Target, the CRISPR-associated endoribonuclease Cas2 of Vineibacter terrae: MTAVRTRYLVCYDVSDPSIRRMARRLTRLRNALKEDCLPVQYSVFLGDFTLAGCRGALTRIARIIDPSRDDVRLYPLPVNLQVHVIGRPILPDGIYTPIRHWTEPEGNAPR

Starting design, a 74-residue minibinder: MREELKAALKIVAAYQGITNVSEEKFDSMVDLVVARGIEEKLLNYAEQVRQGTPNMPEEEQFEFLDMFMDVLEQ

Folding the sequences together gives this model.
Amino acid sequence: MTAVRTRYLVCYDVSDPSIRRMARRLTRLRNALKEDCLPVQYSVFLGDFTLAGCRGALTRIARIIDPSRDDVRLYPLPVNLQVHVIGRPILPDGIYTPIRHWTEPEGNAPR
Amino acid sequence: MREELKAALKIVAAYQGITNVSEEKFDSMVDLVVARGIEEKLLNYAEQVRQGTPNMPEEEQFEFLDMFMDVLEQ
Repeated sequence: MTAVRTRYLVCYDVSDPSIRRMARRLTRLRNALKEDCLPVQYSVFLGDFTLAGCRGALTRIARIIDPSRDDVRLYPLPVNLQVHVIGRPILPDGIYTPIRHWTEPEGNAPR
Repeated sequence: MREELKAALKIVAAYQGITNVSEEKFDSMVDLVVARGIEEKLLNYAEQVRQGTPNMPEEEQFEFLDMFMDVLEQ
């Protein structure tokens, strides 16, 4: 059987009373994630994993984070995900398909 | 040149999770960047961050982090 791949939104919040420790751990976490994932926003990556791949990613993340301080979540995404975007996206539109750019209806926008 | 360097420092600092930095501290960081002659390296790092694909070696990322912390912890 072919292994099923699932896309995940990887979201994190690294916290430490020491700014130096926080920033070092954040840097290590991002460097680890970009090996297998695409950045979407500063604290958000998009991963595409088999079950084994997801377990590997979780293992790598667990070795980096401080479980008493940090919050890392992987949200599985539906195959037919639609993304609504307001403003200027940081990354190219092709990351999510389909994408809907929201524009306030004409005549309702304040000046 | 100083405003370009300061803008780059703000991008890199935000990327590294460093917030609540005063303009005075950013001005001090610009002085240090100029004194160390690393203007081009900083501008390149900031551009890579803006593009979402920084590939600067981790050791060099930590060198910028340490520079930030040296200024902030004074």

The site centres on an arginine-rich helical stretch of the target, from I19 to K34, with binder helix 4 lying along it. Binder F62, L65 and M69 cover target I19, R20, A23, R24, T27 and R28, while binder D66, D70 and E73 form salt bridges with target R20. Binder E58 and Q61 hydrogen-bond to target N31, and binder Y15 and P54 make backbone hydrogen bonds to target R30 and K34, respectively. All structures and effects on binding come from a prediction model, not from laboratory measurement.

Round 1. With F62L, the binder is predicted to grip the target better. In helix 4, the phenylalanine lies against target R24, T27 and R28, whereas the leucine keeps only R24 and T27. Binder E58 now rests against target R28 and N31, and binder T53 against target K34, so the smaller side chain may let other residues settle closer. This variant becomes the baseline, the design on which further substitutions are made until another improves on it.

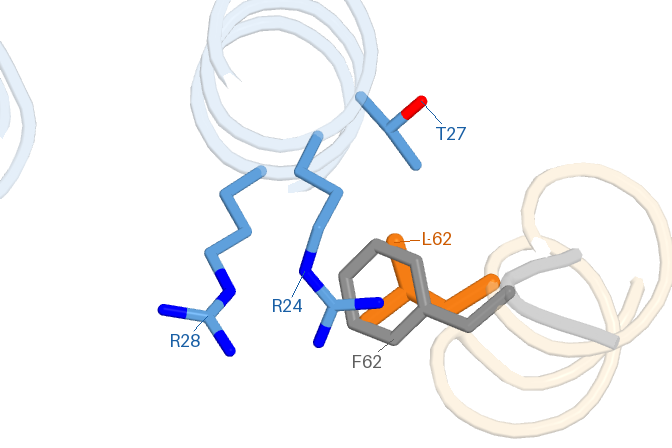
F62L beside target R24, T27 and R28, with the old side chain gray, the new one orange and target residues blue. Only one of the repeated predictions is pictured each time, with dashes for its possible hydrogen bonds; the description keeps to bonds found in a majority of the models.

Round 2. Following L62D/M69L, the target is expected to be bound far worse than by the baseline. The model finds no reliable placement for the variant, so its contacts are unknown. Aspartate at binder position 62 plausibly costs the nonpolar contact with target R24 and T27, although the change at M69, which covers target I19 and R20, may contribute.

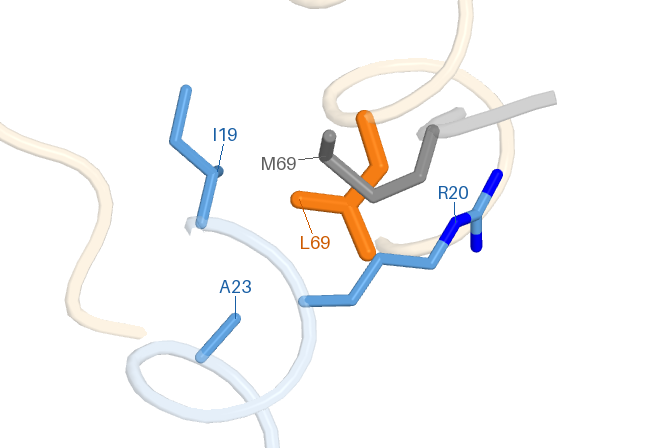
M69L with target I19, R20 and A23.

Round 3. As for V49T/M69L, the modelled binder holds the target more loosely. Leucine 69 keeps target R20 but loses I19, which the longer methionine reaches. In helix 3, V49 grazes target Y42 and L91, and the more polar threonine grazes only Y42. Either change could be responsible, but this milder loss points to L62D as the main liability in round 2.

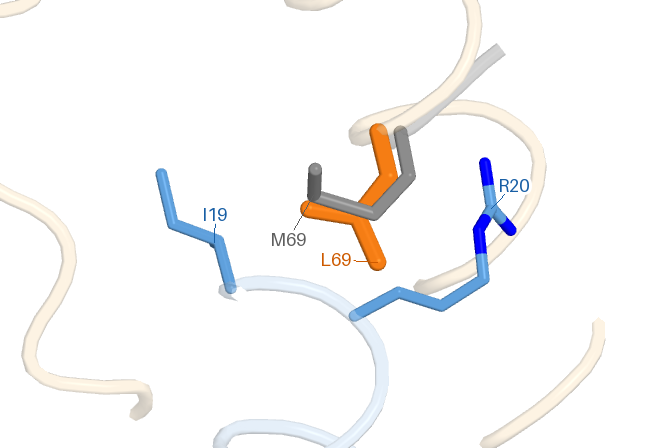
M69L with target I19 and R20.

Round 4. With Q61I/L62M, the predicted hold on the target loosens sharply, and no dependable complex emerges. Binder Q61 lies against target T27 and hydrogen-bonds to target N31, a bond that an isoleucine side chain cannot make. That loss is a plausible cause, but it cannot be separated from the effect of a longer, more flexible methionine next door.

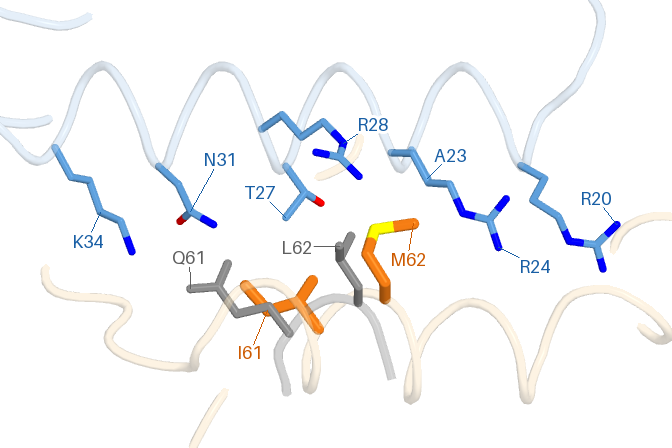
Q61I/L62M facing target R24, T27, R28 and N31.

Round 5. The binder is changed by Q16L/L62D/M69L, and what follows is a severe impairment of computed binding. Q16, in helix 1, only skims target M22, A23, L26 and R30. Making it hydrophobic does not rescue the pair from round 2, and the binder's position is again uncertain.

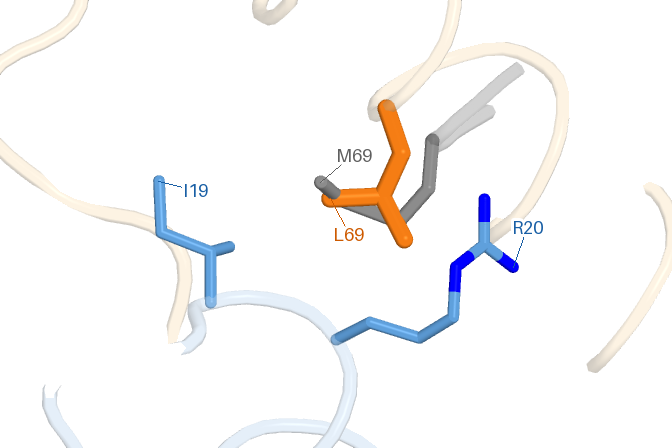
M69L next to target I19 and R20.

Round 6. Against the target, the Q16M/L62I/E73R variant is predicted to perform far worse than the baseline, with no trustworthy binding mode. E73R replaces a salt bridge to target R20 with a like charge, which probably repels it. The β-branched isoleucine at 62 may also suit the helix less well than leucine, and the part played by Q16M is unknown.

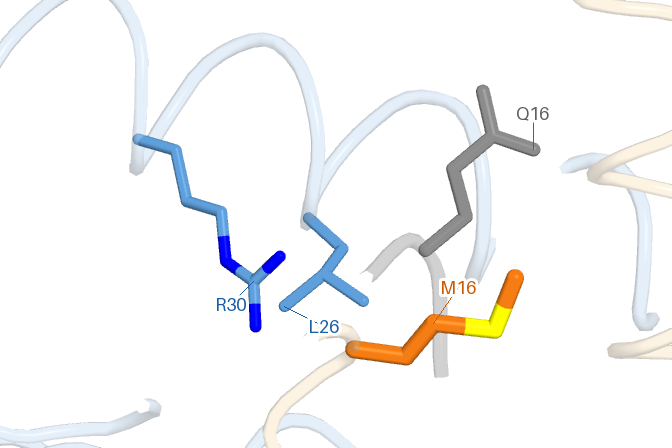
Q16M with target L26 and R30.

Round 7. With Y15M, the binder is modelled to grip the target worse. In helix 1, methionine retains the backbone hydrogen bond to target R30 and the contacts with target R30 and Y42, and binder Q16 gains a hydrogen bond to target T27. The contacts therefore do not explain the loss. A flat aromatic ring may simply fit against arginine and tyrosine better than a flexible chain does.

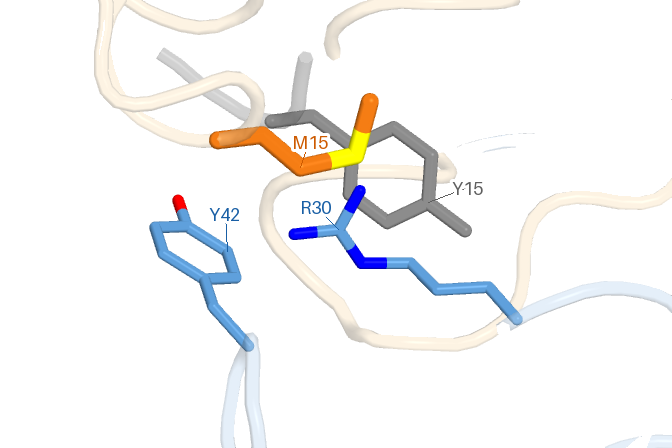
Y15M with target R30 and Y42.

Round 8. Following P54A/E73P, predicted binding is far weaker than the baseline's, and the binder cannot be placed with confidence. Proline at 73 removes the carboxylate that pairs with target R20 and may distort the end of helix 4. Losing proline at 54 may meanwhile slacken the loop whose backbone bonds to target K34.

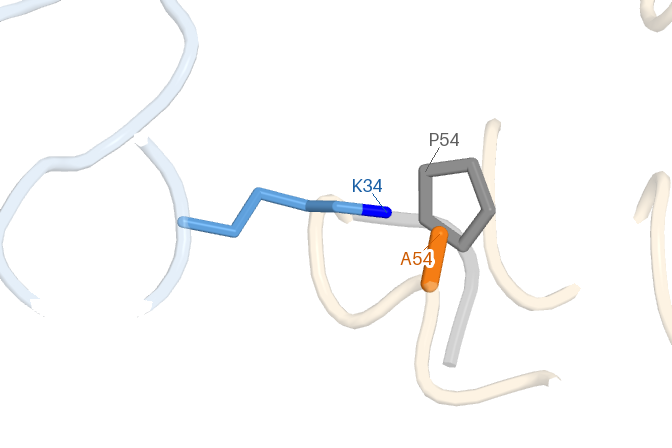
P54A with target K34.

Round 9. In the case of R50E/L65Y, the binder is expected to attach much more loosely, and its geometry is unresolved. Binder L65 sits against target A23 and R24, where a tyrosine may be too bulky. R50E also reverses a charge in helix 3, at the fringe of target L91 and P92, so neither substitution can be blamed alone.

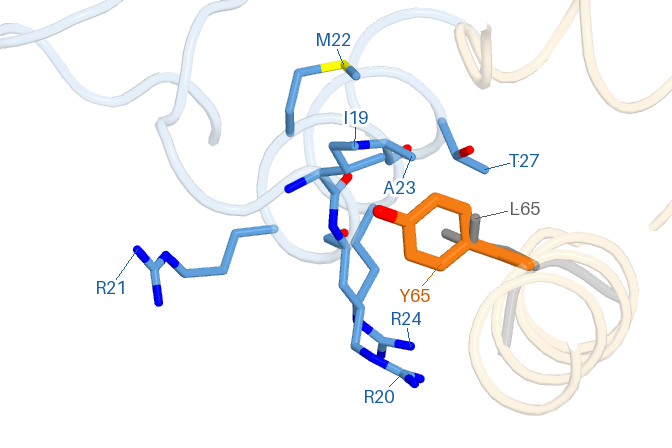
L65Y, overlaid on the earlier design's pose, near target R20, A23, R24 and T27.

Round 10. With Q61Y/L65M, the computed hold loosens greatly, leaving no credible complex to inspect. Tyrosine replaces the amide that bonds to target N31, and methionine replaces the branched leucine against target A23 and R24. This closely fitted face of helix 4 may have little room for longer side chains.

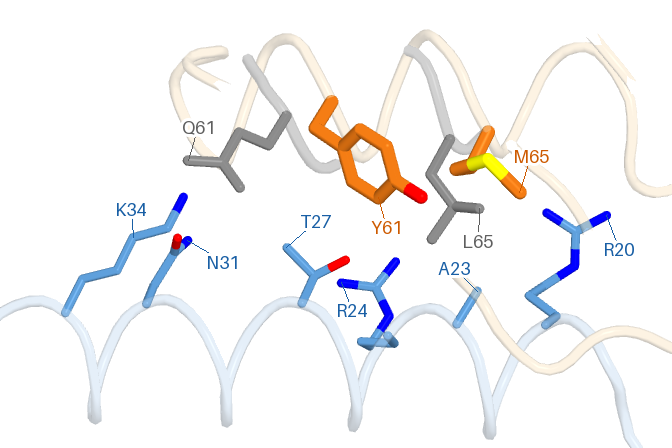
Q61Y/L65M facing target A23, R24, T27 and N31.

Round 11. The binder receives R50I, and the predicted consequence is a large impairment. The arginine only brushes target L91 and P92, and the isoleucine makes no persistent contact. Binder T53 also loses its contact with target K34. These changes seem small for such an effect, so R50 may act indirectly, perhaps by supporting the loop after helix 3.

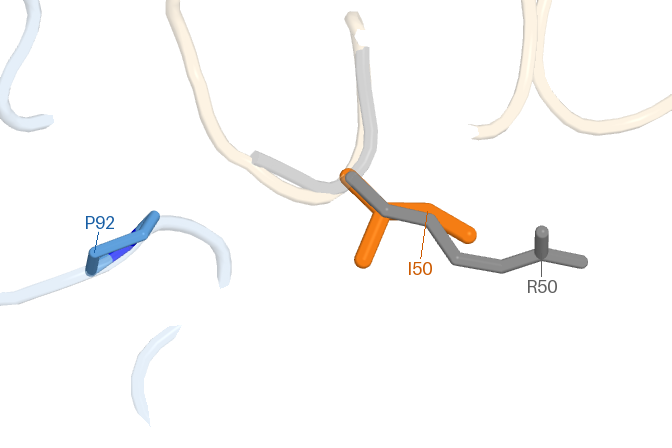
R50I with target P92.

Round 12. The P54G/D66E variant performs worse against the target than the baseline in the model. Glutamate at 66 preserves the aspartate's salt bridges to target R20 and R24, but binder D70 loses its bridge to target R20. Glycine at 54 lacks the backbone bond to target K34, and binder T53 also lets go of that lysine. Both a floppier loop and a rearranged acidic cluster could contribute.

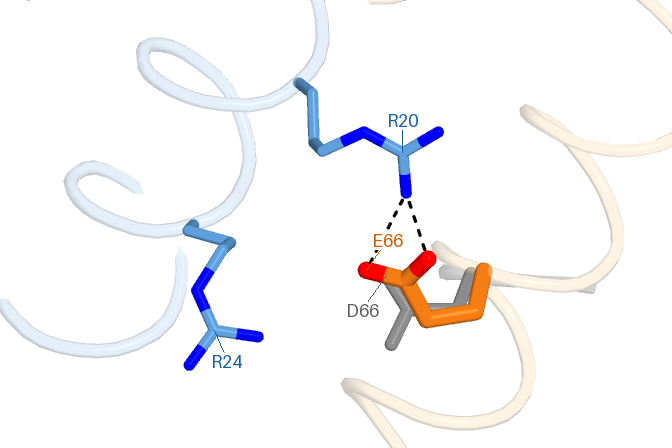
D66E with target R20 and R24.

Round 13. With Q61Y/M69G, the predicted grip is far worse, and no reliable arrangement is found. Glycine removes the side chain that covers target I19 and R20, and it tends to destabilize helices. Tyrosine again displaces the glutamine that bonds to target N31, though its own effect is not isolated.

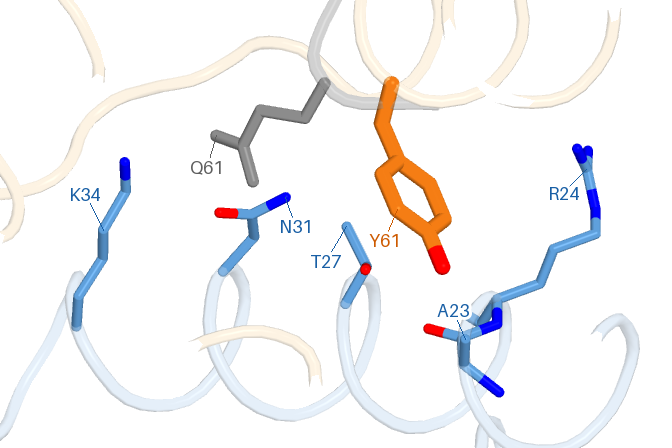
Q61Y, overlaid on the earlier design's pose, near target T27, N31 and K34.

Round 14. Following G17N/T53G, the target is expected to be bound better than by the baseline. Both positions lie in binder loops. Asparagine 17 rests on target M22, which glycine only approached, and glycine 53 trades threonine's packing against target K34 for a backbone hydrogen bond. Binder I18 also gains contact with target I19, and binder N55 hydrogen-bonds to target K34. Either loop could account for the gain, and both substitutions join F62L in the baseline.

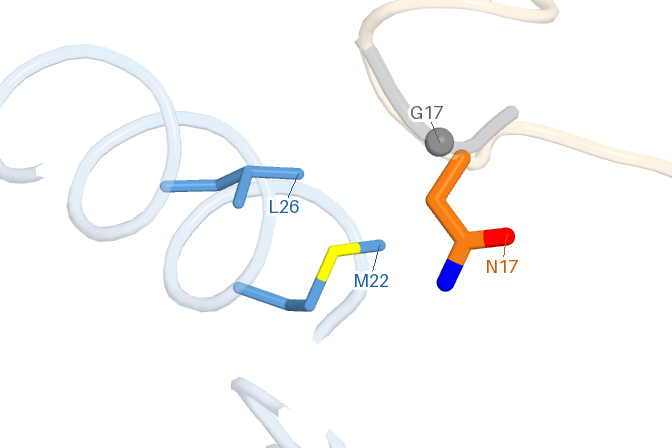
G17N with target M22 and L26.

Round 15. As for A14E/Q16Y/M67F, the binder is predicted to bind more tightly. In helix 1, larger side chains turn glancing contacts into firmer ones, E14 against target Y42 and Y16 against target A23. Binder position 67 has no lasting target contact before or after. Binder E58 gains a salt bridge to target R28, while binder N55 loses its bond to target K34. Fuller packing by helix 1 is a plausible explanation, and all three substitutions are kept.

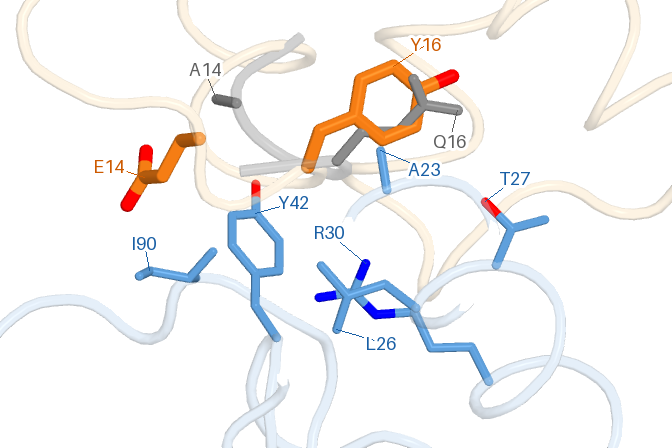
A14E/Q16Y with target A23, L26, T27, R30, Y42 and I90.

Round 16. With I38G/E63K, the modelled hold on the target tightens. Neither position, in helices 3 and 4 respectively, engages the target consistently before or after, so the contacts offer no explanation. The pair is carried into the baseline.

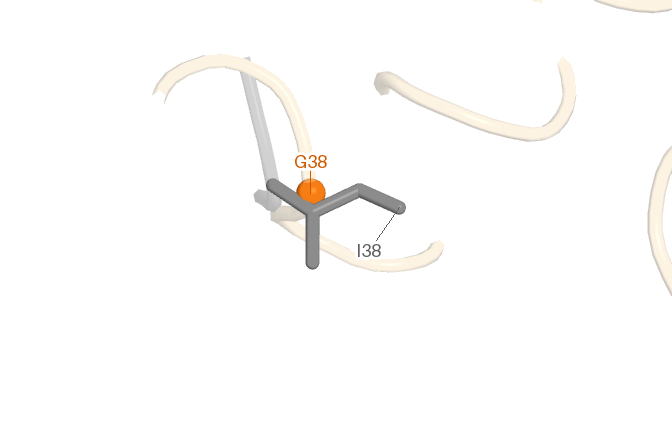
I38G, with no target residue near enough to be drawn.

Round 17. The binder is changed by Q51I/M69E, and predicted binding is greatly impaired, with no convincing placement. Glutamate at 69 could in principle pair with target R20, but it puts a charge where methionine covers the hydrophobic target I19. Binder Q51, in helix 3, only grazes target P92, yet its replacement may also matter.

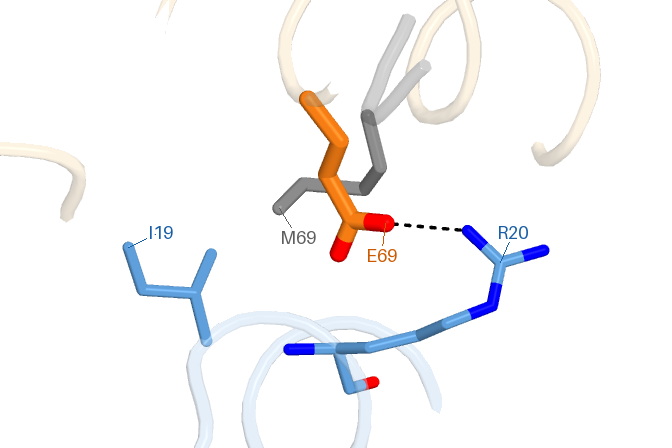
M69E with target I19 and R20.

Round 18. Against the target, the G52M variant is computed to perform worse than the baseline. Methionine lies against target P39, whereas glycine only skirts target P39 and L91. The added contact does not account for a loss, and the binder loop may instead need a backbone conformation that favors glycine.

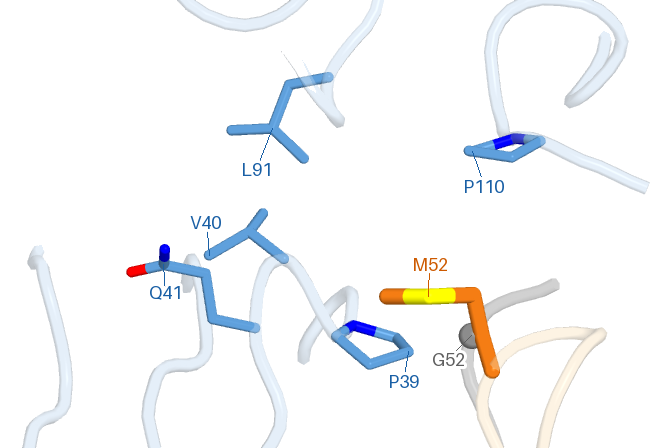
G52M with target P39, V40, Q41 and L91.

Round 19. With I18R/P54N/L65R, the binder is predicted to grip far worse, and its position on the target is undefined. Arginines replace the hydrophobic residues that meet target I19, A23 and R24, probably bringing repulsion from an already positive surface. P54N may additionally disturb the loop that bonds to target K34.

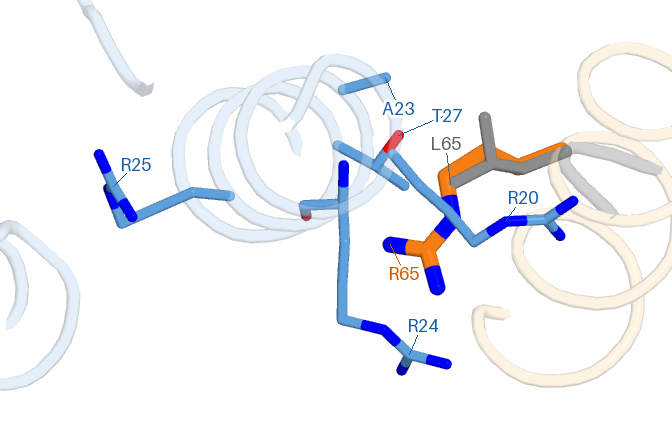
L65R, overlaid on the earlier design's pose, near target R20, A23, R24 and R25.

The best design is that of round 16, which carries A14E/Q16Y/G17N/I38G/T53G/F62L/E63K/M67F. It is predicted to bind far better than the starting design, and its interface is modelled with confidence.

Final design: MREELKAALKIVAEYYNITNVSEEKFDSMVDLVVARGGEEKLLNYAEQVRQGGPNMPEEEQLKFLDFFMDVLEQ

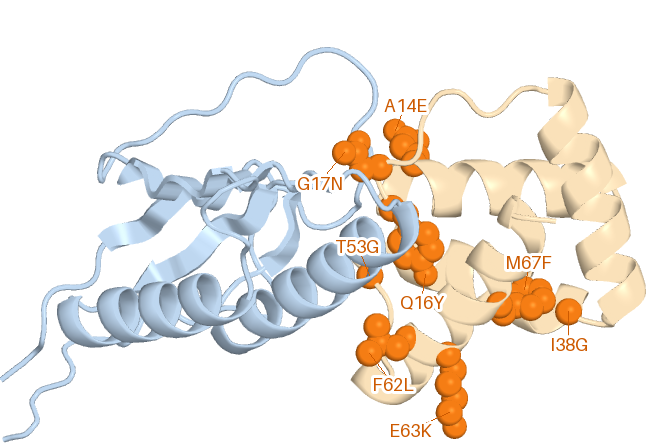
The final complex, with the target pale blue, the binder pale orange and side chains that differ from the start as orange spheres.

For this target, the predictions favor a binder helix that combines nonpolar packing with acidic partners for the arginines. Leucines at binder positions 62 and 65 cover target A23, R24 and T27, and methionine at 69 reaches target I19 and R20. Binder D66, D70 and E73 surround target R20, binder E58 pairs with target R28, and both E58 and Q61 hydrogen-bond to target N31. Alongside this helix, the favored design sets an aromatic Y15 against target R30 and Y42, E14 and V49 against target Y42, Y16 against target A23, and I18 against target I19. It also keeps binder R50, G52 and P54 in and near the loop that bonds to target K34.

The predictions disfavor methionine at binder positions 15 and 52 and isoleucine at 50, each tested alone. On the less direct evidence of combined substitutions, they also argue against charges at the nonpolar positions 18, 62, 65 and 69, longer side chains at 65, shorter ones at 69, and the loss of glutamine at 61 or the acid at 73.